User: Which surface of the target does this minibinder cover? The target is a HotDog ACOT-type domain-containing protein from the Terrabacteria group, or possibly one domain of it.

Target: MPVADPTPEAKHIRDSIVTLSQMMRLEHANLHGNVHGGIVMKLVDEAGALTCMRHAQHPVVTVAMDNMSFRHPIQIGDLVTLTSRLTFVGRTSMEVRVEVEAENPFTGNRVHTNTAHLVYVALDTAGRPVPVPVLILETPEEQREFAEAEARQDERRAHRPAAGAKD

Starting binder: GEYYLDPENFIRLFLFRLERYGIDFDDSNEESLIEIFRDILEIAIEAGFEIDKDEYMDKLRERLASL

Model: It covers a largely nonpolar patch of target strands, including Val61 to Met65 and Val119 to Val121, bordered by loops and by helices bearing Asp45 and Arg156. Every structure and binding outcome here comes from computation, not measurement.

User: What does p.Ile23Asn do to the binder? This loop isoleucine rests on target Gly127.

Model: It is predicted to weaken binding greatly, and no reliable pose emerges. A polar amide may be a poor substitute for a hydrophobic side chain here.

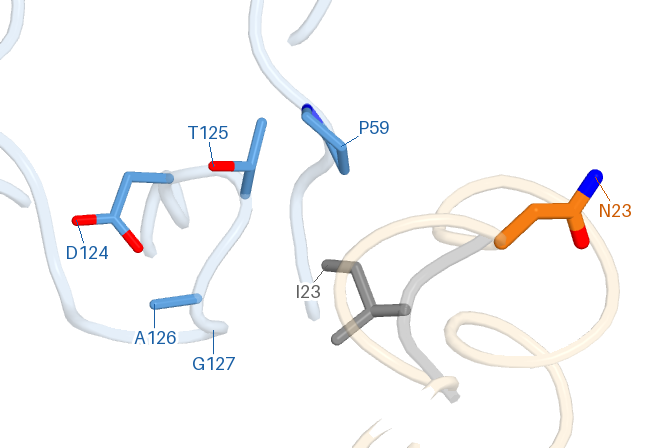
The p.Ile23Asn site near target Pro59 and Gly127, with the old side chain gray, the new one orange and target residues blue. Dashes in these pictures mark polar contacts in a single prediction; a bond that most other predictions lack is treated as absent in the text.

User: And p.Glu50Gly, at a loop position with no steady target contact?

Model: It ranks better and becomes the parent. Gly50 makes no lasting contact either, but binder Tyr3 gains a hydrogen bond to target Glu95 and packing on Val119, while binder Leu5 meets target Met65. The benefit seems indirect, perhaps through loop flexibility.

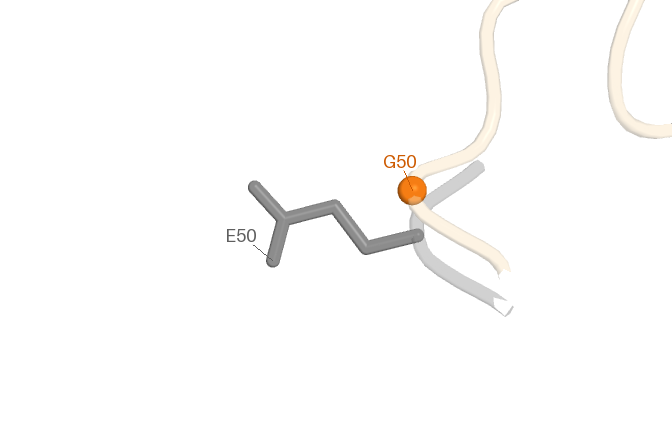
The p.Glu50Gly site, with no target residue close enough to draw.

User: What about p.Arg12Glu? Arg12, in the first helix, also lacks a steady target partner.

Model: This variant is predicted to bind worse. Glu12 stays off the target, while binder Tyr3 loses its bond to target Glu95 and binder Leu5 leaves target Val63. Reversing the charge may unsettle the binder itself.

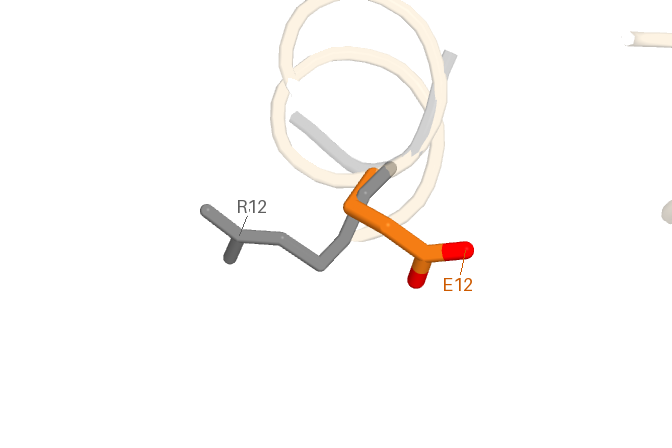
The p.Arg12Glu site, with no target residue in range.

User: Consider p.Tyr3His/p.Tyr4Phe/p.Ile40Met. In the opening loop, Tyr3 touches target Ala64, Met65, His117, Val119 and Glu95, and Tyr4 pairs backbones with Met65. Ile40, in the second helix, contacts target Val61 and Leu123.

Model: The variant ranks far worse, without a dependable pose. Nonpolar packing may suffer, but no single mutation can be blamed.

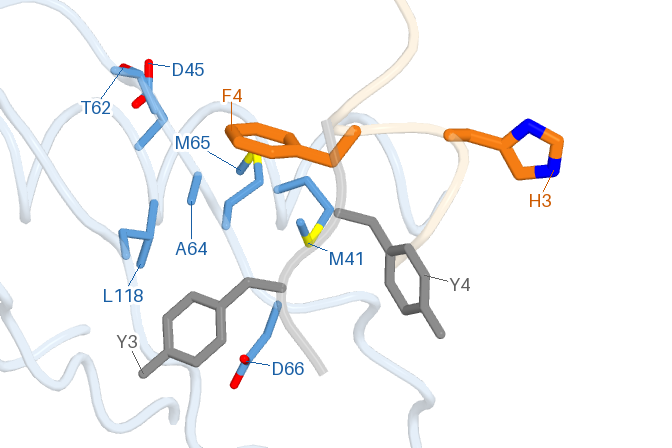
Mutations p.Tyr3His/p.Tyr4Phe laid onto the parent's pose, near target Ala64, Met65 and Asp66.

User: How does p.Asp39Asn fare? Asp39, in the second helix, has no persistent target contact.

Model: It is predicted to weaken binding. Asn39 finds no partner, and contacts shift elsewhere: binder Leu13 gains target Asp45, for example, while binder Ile36 loses target Gly127. These shifts offer no clear explanation.

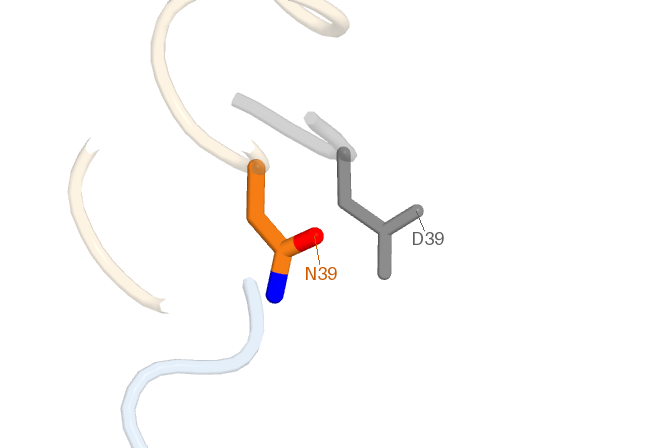
The p.Asp39Asn site, with no target residue near enough to show.

User: What of p.Glu2Asn/p.Ala47Leu? Loop residue Glu2 pairs backbones with target Asn67, and the backbone of Ala47, in the second helix, bonds to target Arg156.

Model: Together they are predicted to strengthen binding, and both carry forward. Asn2 only grazes target Met65 to Asn67, while Leu47 keeps the backbone bond. The contacts do not reveal why the pair helps.

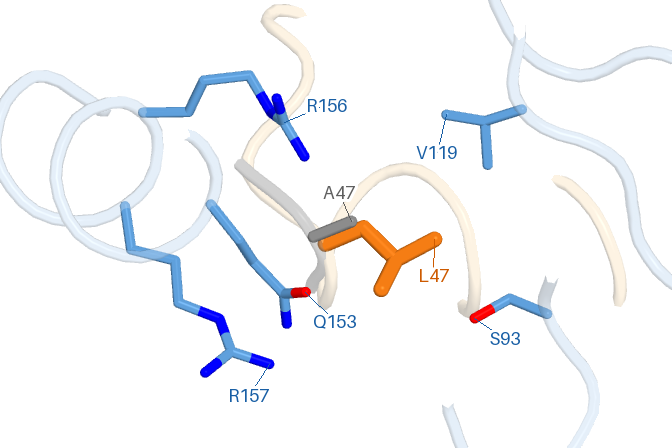
Mutation p.Ala47Leu beside target Ser93, Val119 and Arg156.

User: And p.Phe10His? This first-helix ring lies against target Val63.

Model: It ranks worse. His10 still touches Val63 and adds a hydrogen bond to the backbone of target Thr62, but binder Leu5 and Leu13 lose Thr62. This nonpolar spot probably suits phenylalanine better than a polar ring.

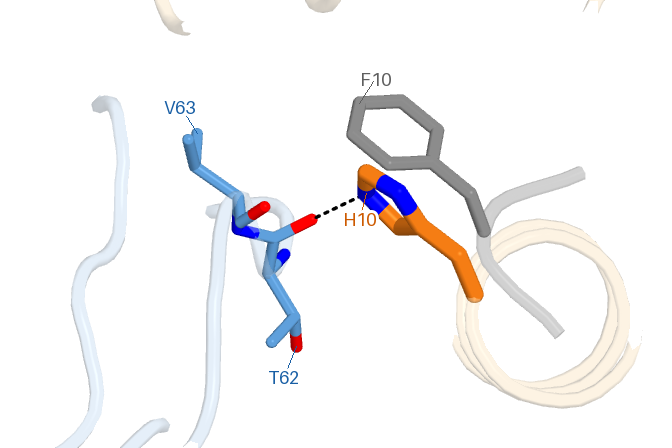
Mutation p.Phe10His beside target Thr62 and Val63.

User: What happens with p.Phe10Asn/p.Ile43Leu/p.Glu46Trp? Phe10 covers target Val63. In the second helix, Ile43 contacts target Val121 and Pro129, and Glu46 makes a backbone bond to target Arg157.

Model: This variant is predicted to bind far worse, and its placement is uncertain. A polar residue at position 10 may again be costly, though the other mutations could matter as much.

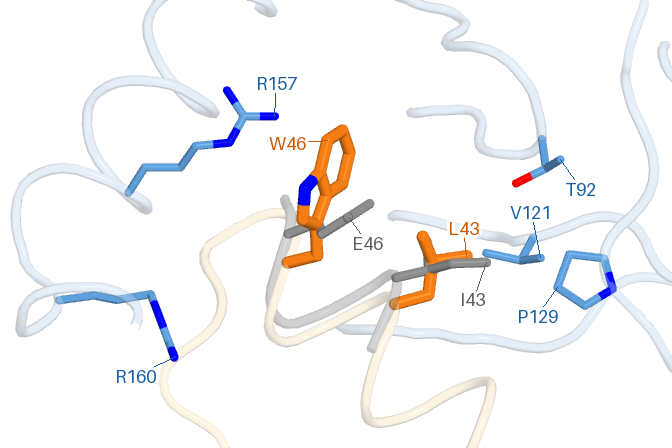
Mutations p.Ile43Leu/p.Glu46Trp near target Val121, Pro129 and Arg157.

User: How about p.Glu42Asp, at a second-helix position with no steady target contact?

Model: Predicted binding is essentially unchanged, so the parent stays. Asp42 also stays off the target, and keeping the charge probably makes this a mild swap.

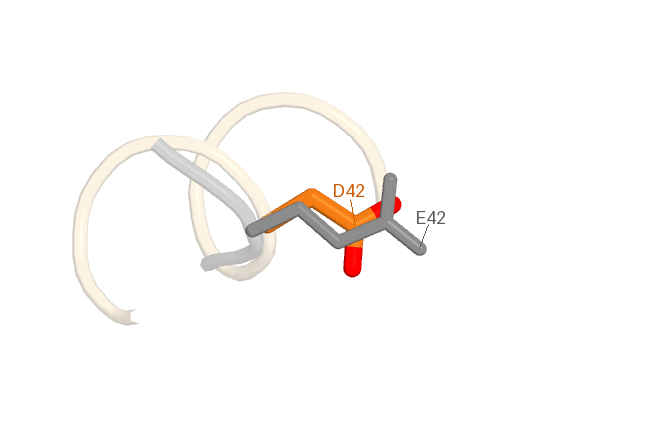
The p.Glu42Asp site, with no target residue close enough to appear.

User: And p.Phe49Leu? This loop residue sits against target Ala64, Val119 and Arg156.

Model: It is predicted to weaken binding. Leu49 touches target Val63 and Ala64 but loses Val119 and Arg156, suggesting that leucine fits this spot less well in this parent.

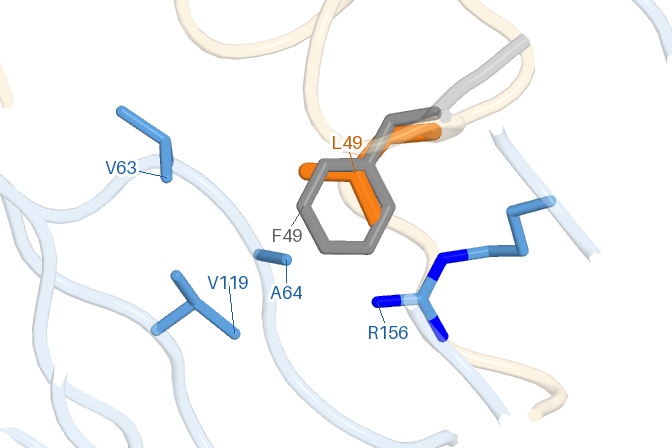
Mutation p.Phe49Leu among target Val63, Ala64, Val119 and Arg156.

User: What about p.Arg17Ala/p.Phe49Leu? Arg17, in the first helix, forms a salt bridge with target Asp45 and a hydrogen bond to Thr62, and Phe49 has the contacts just described.

Model: The pair ranks worse than the parent. Ala17 touches only target Val61, and Leu49 only Ala64. Losing the polar bonds plausibly hurts, but p.Phe49Leu is already unfavorable alone.

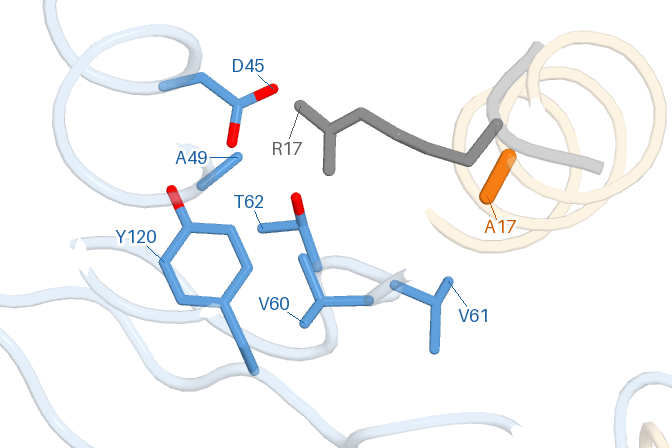
Mutation p.Arg17Ala near target Asp45, Val61 and Thr62.

User: Take p.Tyr21Trp/p.Asp39Gln/p.Ala44Val. Tyr21, in the first helix, touches target Met53, Pro59 and Val60, bonding to the Val60 backbone. In the second helix, Asp39 now forms a salt bridge with target Arg128, and Ala44 brushes Val63.

Model: This is predicted to weaken binding sharply. Trp21 retains only target Pro59, Gln39 trades the salt bridge for contact with Pro129, and Val44 presses on Val63. Added bulk and lost polar bonds could both contribute.

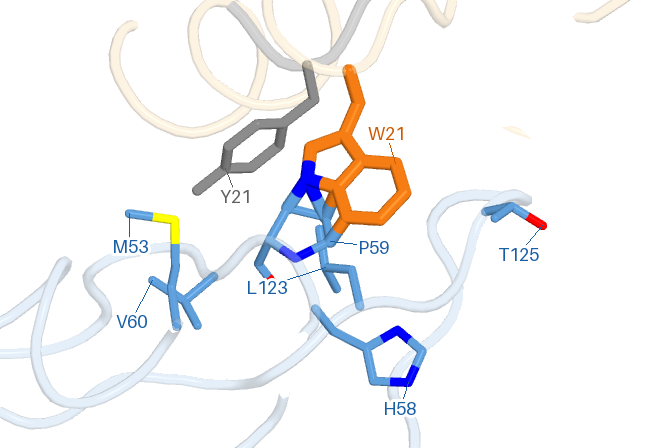
Mutation p.Tyr21Trp beside target Met53, Pro59 and Val60.

User: And p.Leu47Phe? Leu47 holds target Arg156 through its backbone.

Model: It is predicted to bind worse. Phe47 keeps that bond and reaches target Phe88, Ser93, Val119 and Gln153, but binder Leu13 loses target Thr62 and binder Ile45 loses its backbone bond to target Arg160. The ring may wedge the binder out of position.

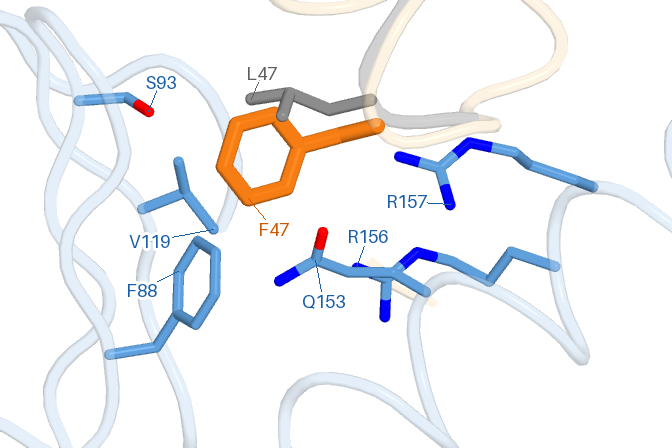
Mutation p.Leu47Phe among target Phe88, Ser93, Val119 and Gln153.

User: What does p.Tyr3Met/p.Tyr21Ala/p.Phe49Ile do? Tyr3 touches target Ala64, Asp66, His117, Val119 and Glu95. Tyr21 contacts target Met53, Pro59 and Val60, and Phe49 contacts Ala64, Val119 and Arg156.

Model: The variant ranks better and becomes the parent. Met3 lies along target Ala64, Met65 and His117 to Val119, while Ala21 keeps only Pro59 and Ile49 only Ala64. Binder Arg17 gains target Val60 and Val61, and binder Ala44 settles on target Val63. Smaller side chains may allow closer seating, though none earns individual credit.

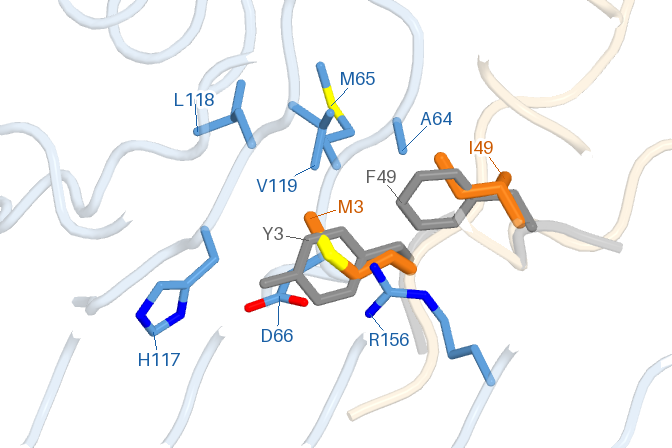
Mutations p.Tyr3Met/p.Phe49Ile near target Ala64, Met65, Leu118 and Val119.

User: How does p.Arg17Lys/p.Glu35Lys/p.Leu47Phe compare? Arg17 bonds to target Asp45 and Thr62 and touches Val60 and Val61. Glu35, in the second helix, skims target Arg128, and Leu47 retains its backbone bond to Arg156.

Model: It ranks far worse. Lys17 preserves both polar bonds but loses target Val60, Lys35 has no steady partner, and Phe47 again reaches target Ser93, Val119 and Gln153. The ring was unfavorable alone, and Lys35 may be repelled by target Arg128, so Lys17 need not be responsible.

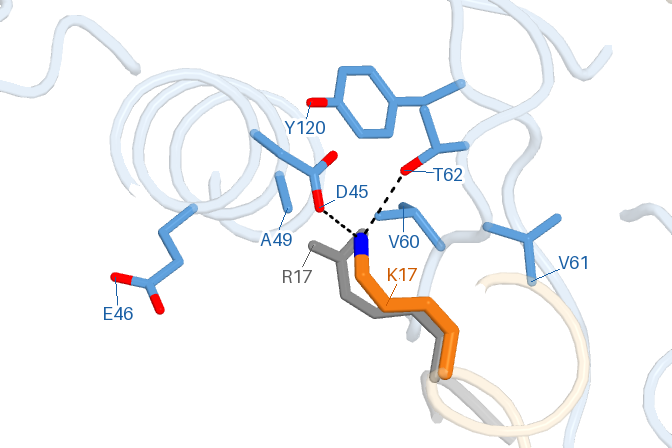
Mutation p.Arg17Lys near target Asp45, Val61 and Thr62.

User: And p.Tyr4Thr/p.Arg17His/p.Glu19Asp? Tyr4 pairs backbones with target Met65, Arg17 has those same partners, and Glu19, in the first helix, has no steady one.

Model: This combination is predicted to strengthen binding and is kept. His17 hydrogen-bonds to target Asp45 and Thr62 and touches Val61, so a salt bridge appears dispensable. Thr4 only grazes target Met65, and Asp19 stays off the target. Binder Met3 takes over the Met65 backbone pairing, and binder Ile49 reaches target Arg156. Any of the mutations could drive the gain.

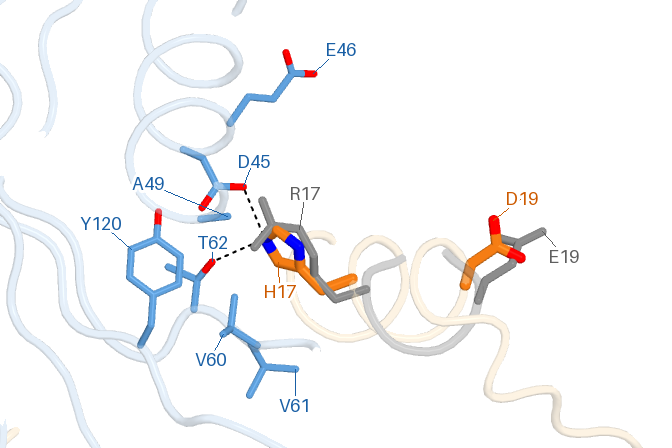
Mutations p.Arg17His/p.Glu19Asp, with target Asp45, Val61 and Thr62 drawn.

User: Which design is best overall, and what does this target want?

Model: That last variant is best, with a confidently modelled interface, and is predicted to bind far better than the start. It carries p.Glu2Asn/p.Tyr3Met/p.Tyr4Thr/p.Arg17His/p.Glu19Asp/p.Tyr21Ala/p.Ala47Leu/p.Phe49Ile/p.Glu50Gly.

Final binder: GNMTLDPENFIRLFLFHLDRAGIDFDDSNEESLIEIFRDILEIAIELGIGIDKDEYMDKLRERLASL

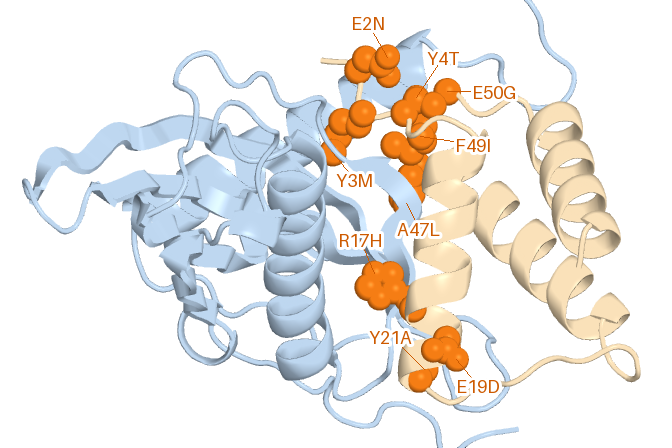
The final complex, with the target pale blue, the binder pale orange and side chains that differ from the start as orange spheres.

The predictions favor nonpolar cover for the target's strands: binder Met3, Leu5 and Ile49 around target Ala64, binder Phe10 on target Val63, binder Phe14 and Ile40 on target Val61, and binder Ile43 on target Val121 and Pro129. They also favor backbone pairing with target Met65 and a residue at binder position 17 that can bond to target Asp45 and Thr62. Small Ala21 and medium-sized Leu47 suit the edges, although they arrive with other mutations, like most of the retained changes.

The predictions disfavor polar replacements for binder Phe10 or Ile23, phenylalanine at 47, leucine at 49, and reversing the charge of Arg12 or neutralizing Asp39. Extra contacts alone do not ensure better predicted binding.